Q: The target is a DNA-directed RNA polymerase from Candidatus Altarchaeota, possibly just one domain: MSDEDLNTNNITIDESGKSVTVRVNPKLYKVHVIMRAADELIDDNHIIINGDPEKSIIVKFISKKDEVTREELLKTAYEFNTLLVAISGKG

The starting binder is an antibody Fv: VH: EVQLVQSGAEVKKPGESLKISCKGSGYNFTQSFFAWVRQMPGKGLEWMGMIFLQLSDTRYSPSFQGQVTISADKSITTAYLQWSSLKASDTAMYYCARYEFGSGGRFDYWGQGTLVTVSS VL: DIVMTQTPLSSPVTLGQPASISCRSSQSLVSPLGRTILSWLQQRPGQPPRLLIYKGSKRASGVPDRFSGSGAGTDFTLKISRVEAEDVGVYYCMQTLQEPYTFGGGTKVEIK

Modelled complex:
Amino acid sequence: MSDEDLNTNNITIDESGKSVTVRVNPKLYKVHVIMRAADELIDDNHIIINGDPEKSIIVKFISKKDEVTREELLKTAYEFNTLLVAISGKG
Amino acid sequence: EVQLVQSGAEVKKPGESLKISCKGSGYNFTQSFFAWVRQMPGKGLEWMGMIFLQLSDTRYSPSFQGQVTISADKSITTAYLQWSSLKASDTAMYYCARYEFGSGGRFDYWGQGTLVTVSS
Amino acid sequence: DIVMTQTPLSSPVTLGQPASISCRSSQSLVSPLGRTILSWLQQRPGQPPRLLIYKGSKRASGVPDRFSGSGAGTDFTLKISRVEAEDVGVYYCMQTLQEPYTFGGGTKVEIK
């Protein structure tokens, strides 16, 4: 499976293989929801928030593990997306 | 050393405008919120709102929405709290505090406070 | 809004004796993955607030180990195992689980 097969329109694993980036539409999720969801994943990741709050919010998860697999990075991205839905549904 | 330094005390009359500041230093604050917290004389603490510096994303407590403006200048790592028309009831101590994104609710650095006195 | 209720309002304590401060929230402060989003602040007379405890039980940097936080869900406790003169002040609990962020009303600790 190539790196391109693991990248989607909103999920990108960087070339170093140590981070995954999730692009979030701020029209779908308010910034505070994005931050609450990301904060749940802080124990295993360094997290950087960038982007433009009117267009696209970029959440980068940098694994704290010395060796991380592409599957683990992708799992982090999927867990983050699941948390976005869960937190948004509860307000 | 990480510091939040606020502008000095203010004595104002009702109807005047005011903008107070909080400058962060000794750390990269781009991934931080600057929060404003009011303490009325002899009273407890009230969260007024905050701004996430990297995105200029501003959040207000409903009690303060439309009453104040929170803003920042990322280039000088400074947050602002502003009134267009002060009232005597705005007399209070105003603190800024840093909330580090990803800290689990940790307001770990506090400014020294800015005393605002509004009286005729 | 999440209402934070502190008891007692005032806690006079003999030097060297323990103090216990209670905080109750109107809603659970447990995040989706089970983390407690509750902080304790100390405000000494004439000073800004200072973070003591975050995530319910984690001591902030430079905070003595005589301070401990415990509790879960809606009921939380700050304990000072042996009160010292420098511990005089007002203690606040604070939630940052959801906006607006809210504080308890404060508990004044003083030496009797």
């Amino acid at each position: 499976m190539s790196d391109e097969d693991l990248n989607t329109n909103n999920i990108t694993i960087d070339e170093s293989g140590k981070s995954v980036t999730v692009r979030v539409n701020p029209k779908l999720y308010k910034v505070h929801v994005i931050m609450r969801a990301a904060d749940e994943l802080i124990d295993d990741n360094h997290i950087i928030i960038n982007g433009d709050p009117e267009k696209s919010i970029i959440v980068k998860f940098i694994s704290k593990k010395d060796e991380v697999t592409r599957e683990e990075l992708l799992k982090t991205a999927y867990e983050f997306n699941t948390l976005l839905v869960a937190i948004s549904g509860k307000g | 050393e990480v510091q939040l330094v606020q502008s000095g005390a203010e004595v104002k009359k009702p109807g005047e405008s005011l903008k107070i500041s909080c400058k962060g230093s000794g750390y990269n604050f781009t991934q931080s919120f600057f929060a404003w917290v009011r303490q009325m004389p002899g009273k407890g603490l009230e969260w007024m709102g905050m701004i996430f510096l990297q995105l200029s994303d501003t959040r207000y407590s409903p009690s303060f929405q439309g009453q104040v403006t929170i803003s920042a200048d990322k280039s000088i790592t400074t947050a602002y709290l502003q009134w267009s028309s002060l009232k005597a009831s705005d007399t209070a101590m105003y603190y800024c505090a840093r909330y580090e994104f990803g800290s689990g609710g940790r307001f770990d650095y506090w400014g020294q406070g800015t005393l605002v006195t509004v009286s005729s | 809004d999440i209402v934070m209720t502190q008891t007692p309002l005032s806690s006079p304590v003999t030097l060297g004796q323990p103090a216990s401060i209670s905080c109750r929230s109107s809603q659970s402060l447990v995040s989706p993955l089970g983390r407690t989003i509750l902080s304790w602040l100390q405000q000494r007379p004439g000073q800004p607030p200072r973070l003591l405890i975050y995530k319910g039980s984690k001591r902030a940097s430079g905070v003595p180990d005589r301070f401990s936080g415990s509790g879960a869900g809606t009921d939380f406790t700050l304990k000072i195992s042996r009160v010292e003169a420098e511990d005089v002040g007002v203690y606040y609990c604070m939630q940052t689980l959801q906006e607006p962020y809210t504080f308890g009303g404060g508990t004044k600790v003083e030496i009797k």

Where do they meet?

A: Broadly, VH covers a hydrophobic patch formed by the target's Val31, Met35, Ile47 and Ile49, while VL meets the acidic Asp39–Asp43 stretch and nearby Leu83 and Ile87. Numbering is sequential along each chain; binder residues carry VH or VL, and unlabelled residues are the target's. All structures and binding outcomes here are predicted, not measured.

Q: What does VL P32I do in CDR-L1?

A: Predicted binding is improved. Isoleucine keeps proline's contacts with Leu83 and Ile87 and adds a backbone hydrogen bond to Glu40, plausibly because it has the amide hydrogen that proline lacks. Although VL Arg35 loses its salt bridge to Glu40, the mutation is carried forward.

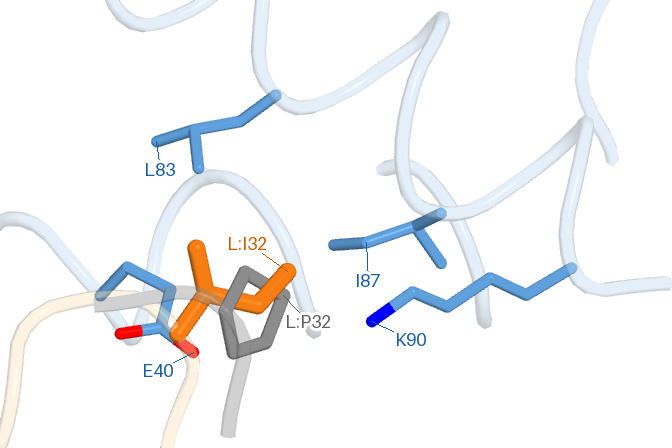
VL P32I beside Glu40, Leu83 and Ile87, with the old side chain gray, the new one orange and target residues blue. In every panel, a dashed line is a polar contact in that particular model; a bond that most other predictions lack is treated as absent in the text.

Q: And VH G102M, in CDR-H3?

A: This candidate is expected to be a weaker binder than the best design so far. Methionine reaches Ile42 and Ile47, but glycine's backbone hydrogen bond to Asp39 disappears and VH Phe101 leaves Ala38. The loop may need glycine's flexibility, and glycine stays.

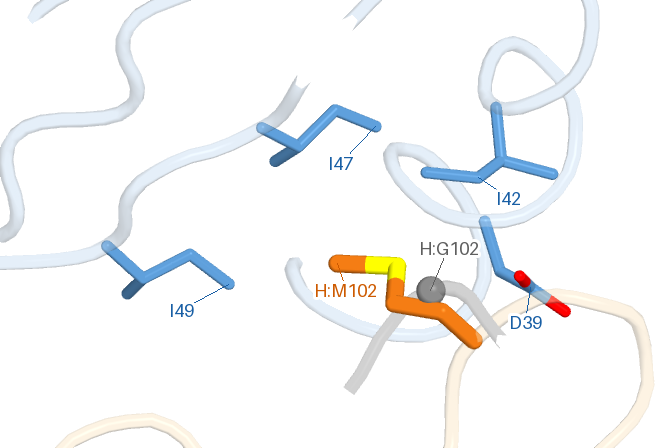
VH G102M with Asp39, Ile42 and Ile47.

Q: What about VH Q31V, in CDR-H1?

A: It brings a large predicted loss and is dropped. Glutamine lies against Ile48 and Ile49 and hydrogen-bonds to the Ile49 backbone; valine only touches Ile49. VH Gln54 also loses Asn50. This target strand seems to favor a long, polar side chain.

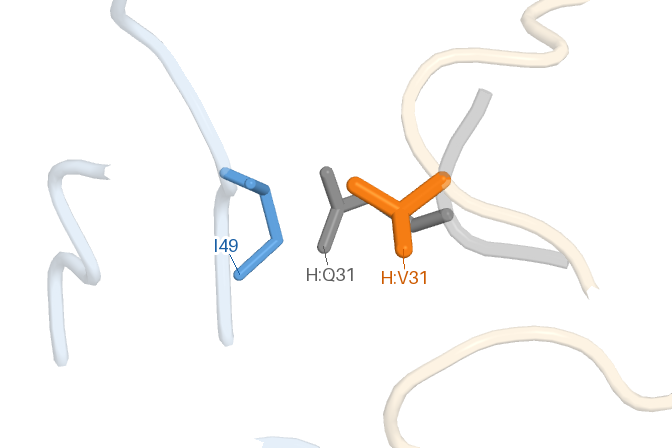
VH Q31V near Ile49, with the old binder laid onto the new pose.

Q: How does VH Q54R + L55F + D57N fare in CDR-H2?

A: It is expected to enhance affinity, and all three mutations join the best design so far. VH Arg54 preserves the hydrogen bond to Asn50. VH Phe55 keeps leucine's contacts with Ile49, Asn50 and Ile57, trading Gly51 for Val31 and Pro53. VH Asn57 only grazes Val31, where aspartate rests more firmly. The ring's broader hydrophobic coverage may explain the gain, though no mutation is isolated.

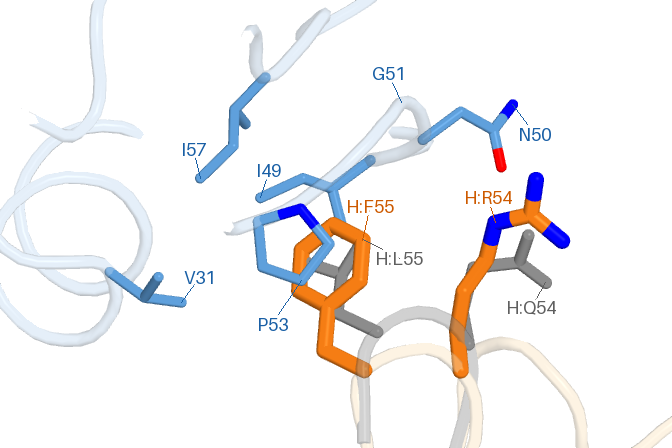
VH Q54R + L55F with Val31, Ile49, Asn50, Pro53 and Ile57.

Q: What happens with VH F52Y + VH R59T + VL S31T?

A: Predicted binding is sharply reduced, so none is kept. VH Tyr52 holds Met35 but loses Ile49, and VH Thr59 gives up arginine's hydrogen bond and packing with His32. VL Thr31 still bonds to Glu40, which makes the VH mutations the likelier causes.

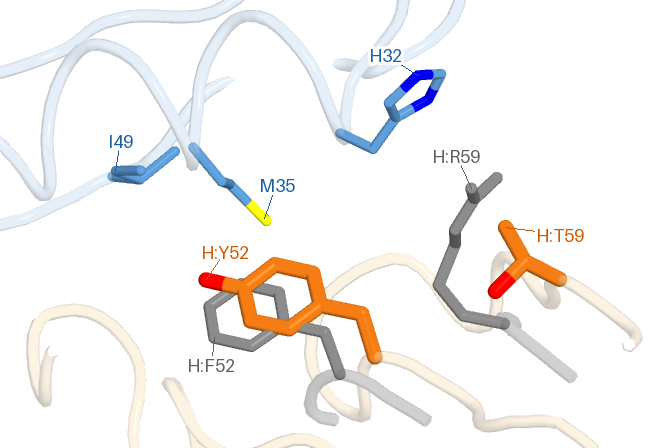
VH F52Y + R59T with His32, Met35 and Ile49.

Q: And VH F101I, in CDR-H3?

A: That is a predicted loss. Phenylalanine spans Met35, Ile47 and Ile49, whereas isoleucine misses Ile47, and VL Arg35 also loses contacts. The ring, which probably fills this patch better, stays.

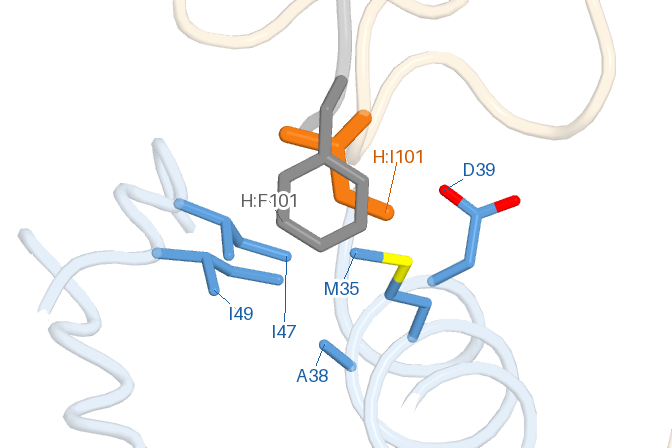
VH F101I with Met35, Ile47 and Ile49.

Q: What about the combination VH F101I + VH R106A + VL R35N?

A: It is expected to be a much weaker binder and is set aside. VH Ile101 touches Met35, Ala38, Asp39 and Ile47, but not Ile49. In the best design so far, both arginines form salt bridges with Asp39. VH Ala106 makes no lasting contact and VL Asn35 only bonds to Glu40, so the loss of positive charge facing the acidic helix probably contributes.

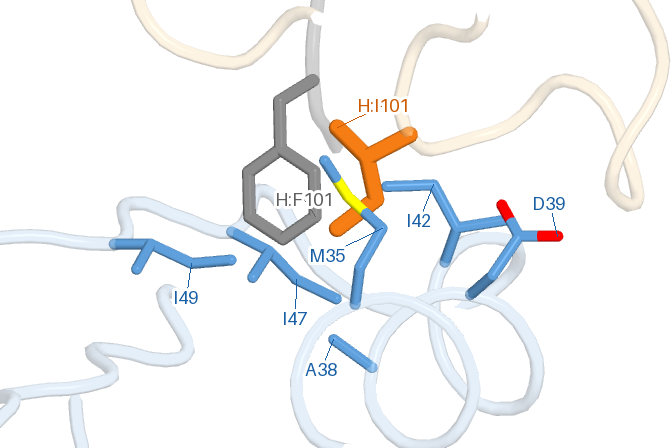
VH F101I with Met35, Ala38, Asp39, Ile47 and Ile49.

Q: How does VH R54E + VH R59L + VL R35N compare?

A: Predicted binding is reduced, and the arginines stay. VH Glu54 loses Asn50, while VH Leu59 touches His32 without hydrogen-bonding. VL Asn35 replaces arginine's reach across Asp39, Glu40, Ile42 and Asp43 with a bond to Glu40. Each mutation makes the binder more negative, which may suit this acidic target poorly.

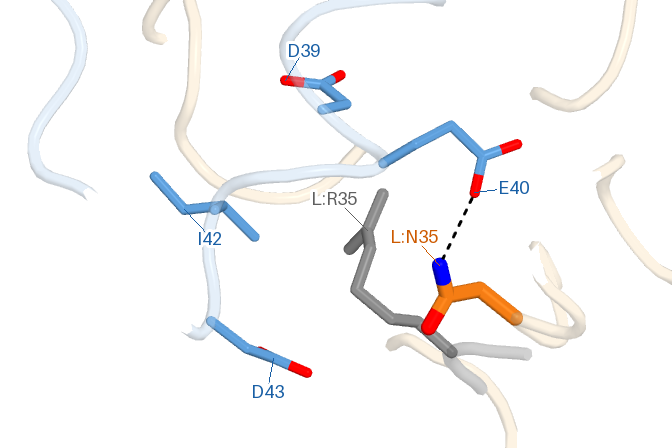
VL R35N with Asp39, Glu40, Ile42 and Asp43.

Q: What does VL I32P + L33R + R35Q do?

A: It is expected to reduce affinity and is not kept. VL Arg33 retains leucine's contacts and adds salt bridges to Asp44 and Glu79. However, VL Pro32 loses the backbone bond to Glu40, and VL Gln35 loses the Asp39 salt bridge. The new charge pairs apparently cannot compensate.

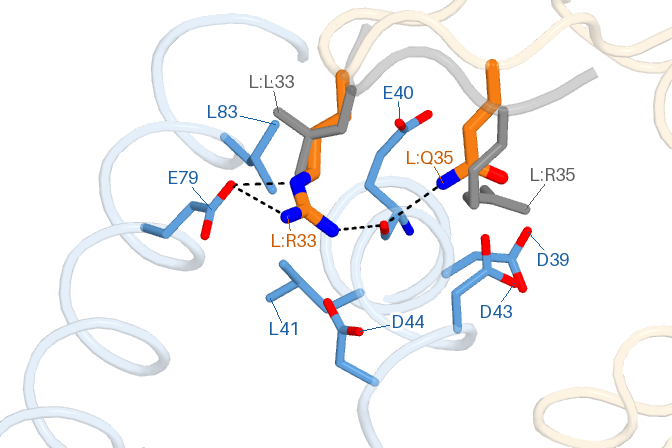
VL L33R + R35Q with Asp39, Glu40, Asp44 and Glu79.

Q: And VH Q31N + VL I32P + VL R35N?

A: The predicted loss is large, and the candidate is dropped. VH Asn31, shorter than glutamine, merely brushes Ile49. VL Pro32 keeps Leu83 but loses Glu40 and Ile87, and VL Asn35 again bonds only to Glu40. Both halves of the interface seem to loosen together.

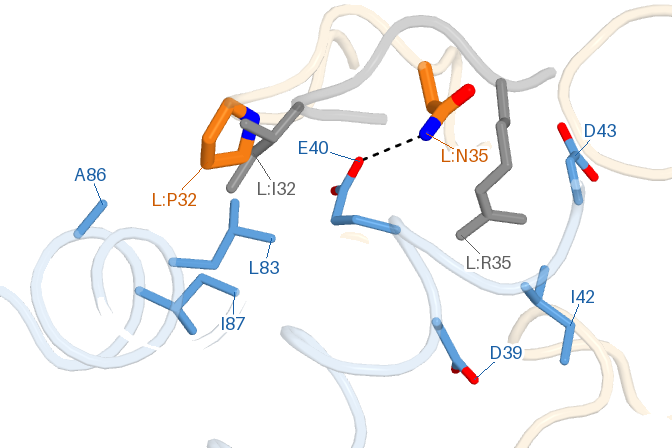
VL I32P + R35N with Asp39, Glu40, Leu83 and Ile87.

Q: What comes of VH Q31R + F33T + R54E?

A: Predicted binding is greatly reduced, so these are discarded. VH Arg31 retains the bond to the Ile49 backbone but no longer packs against that residue. VH Thr33 scarcely reaches Met35, on which phenylalanine rests, and VH Glu54 loses Asn50. Their individual costs cannot be separated.

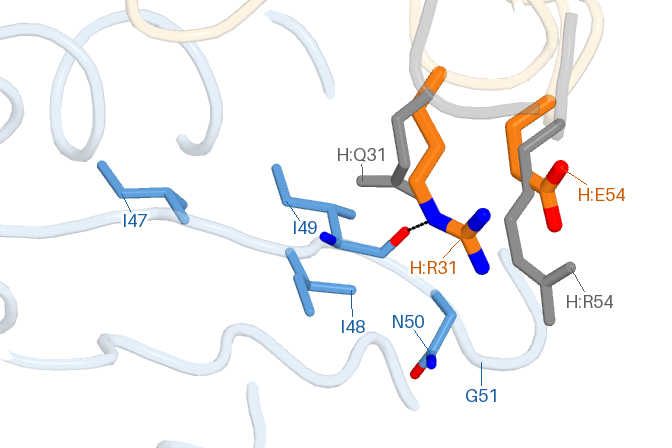
VH Q31R + R54E with Ile48, Ile49 and Asn50.

Q: What about VH F33W, in CDR-H1?

A: Predicted binding is essentially unchanged, and phenylalanine stays. Either ring rests on Met35, suggesting room for a larger aromatic. New hydrogen bonds elsewhere, including VH Tyr99 to Asp39, bring no clear benefit.

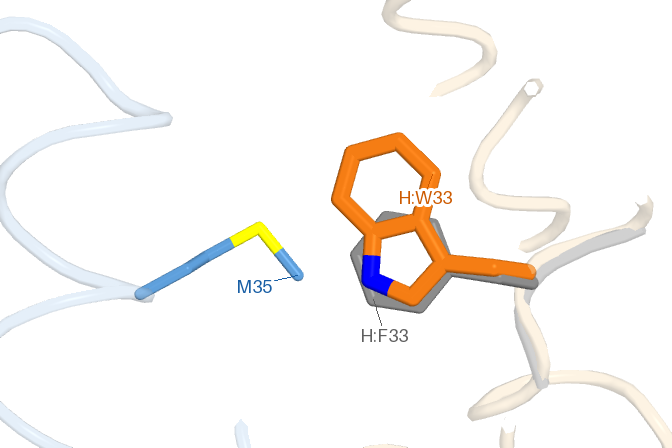
VH F33W with Met35.

Q: How does VH F52H + VL I32T + VL R35G fare?

A: It is expected to be a far weaker binder and is left behind. VH His52 loses Ile49, VL Thr32 keeps its backbone bond but loses Ile87, and VL Gly35 gives up all of arginine's contacts. A new salt bridge from VL Lys58 to Asp43 appears insufficient to replace the lost packing and charge.

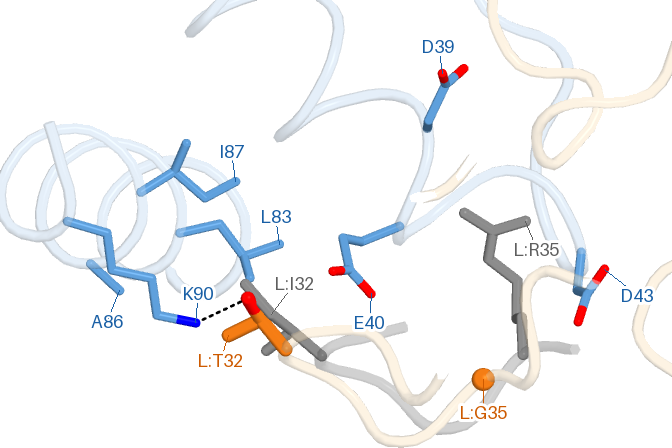
VL I32T + R35G with Asp39, Glu40, Asp43, Leu83 and Ile87.

Q: And VH Q31M + VH F55V + VL I32H?

A: This is a large predicted loss, so none carries forward. VH Met31 lies against Ile48 and Ile49 but lacks glutamine's hydrogen bond. VH Val55 touches only Asn50, giving up the ring's hydrophobic contacts. VL His32 preserves most of isoleucine's contacts, so the VH mutations may matter more.

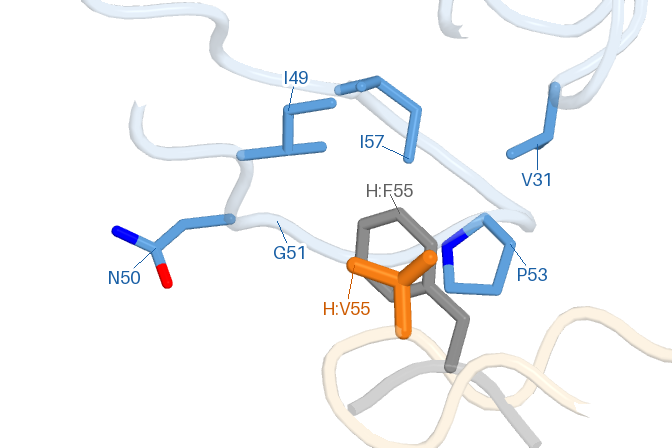
VH F55V with Val31, Ile49, Asn50, Pro53 and Ile57.

Q: What happens with VH Q31N + VL S31L + VL L33T?

A: It is expected to reduce affinity substantially and is dropped. VH Asn31 bonds to the Ile47 and Ile49 backbones but loses glutamine's packing. VL Leu31 loses serine's hydrogen bond to Glu40, while VL Thr33 adds bonds to it. Elsewhere, VH Arg54 loses its Asn50 bond and VL Arg35 its bond to the Asp39 backbone. The added hydrogen bonds seem not to repay those losses.

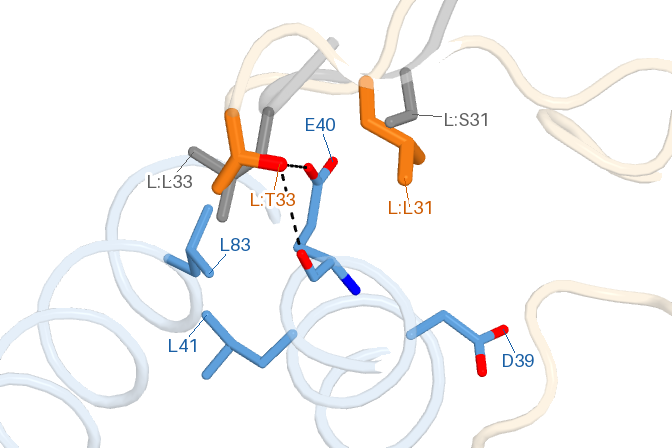
VL S31L + L33T with Asp39, Glu40 and Leu83.

Q: What about VH F29L + S56G + G105R, one in each VH CDR?

A: Predicted binding is improved, and all three are kept. None of these positions steadily touches the target, before or after. VH Gln31 gains a bond to the Ile47 backbone while losing its Ile49 packing, and VH Arg54 shifts its bond from Asn50 to the Ile49 backbone. The contacts do not clearly explain the gain; loop shape or added positive charge might.

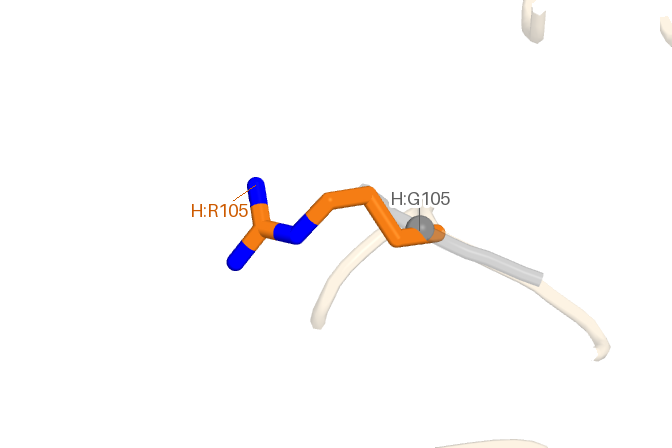
VH G105R, with no target residue close enough to be drawn.

Q: Which design is best overall?

A: The one carrying VL P32I and VH F29L + Q54R + L55F + S56G + D57N + G105R. It is expected to be a much stronger binder than the start, and its interface is predicted with confidence.

Its sequence is: VH: EVQLVQSGAEVKKPGESLKISCKGSGYNLTQSFFAWVRQMPGKGLEWMGMIFLRFGNTRYSPSFQGQVTISADKSITTAYLQWSSLKASDTAMYYCARYEFGSGRRFDYWGQGTLVTVSS VL: DIVMTQTPLSSPVTLGQPASISCRSSQSLVSILGRTILSWLQQRPGQPPRLLIYKGSKRASGVPDRFSGSGAGTDFTLKISRVEAEDVGVYYCMQTLQEPYTFGGGTKVEIK

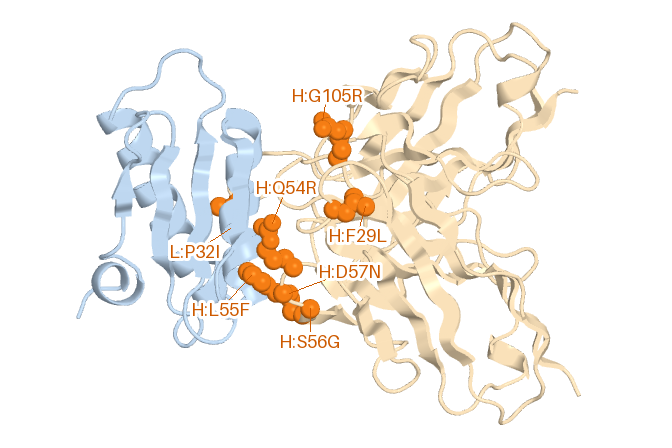
The whole final complex, with the target pale blue, the binder pale orange and side chains that differ from the start as orange spheres.

Q: What does this target want from a binder?

A: The predictions favor aromatic side chains at VH 33, 52, 55 and 101, covering Val31, Met35, Ile47 and Ile49. Around that patch, they favor long polar residues that both pack and hydrogen-bond: VH Gln31 and VH Arg54 along the Ile47–Asn50 strand, and VH Arg59 at His32.

At the acidic helix, they favor positive charge from VH Arg106, VL Arg35 and VL Lys55. Glu40 takes hydrogen bonds from VL Ser31 and the backbones of VL Ile32 and VL Leu33, whose hydrophobic side chains together cover Leu83 and Ile87.

They disfavor proline at VL 32, valine at VH 31, isoleucine at VH 101 and methionine at VH 102. Shrinking the other aromatics or removing the interface arginines also looks costly, though that evidence comes from combined mutations.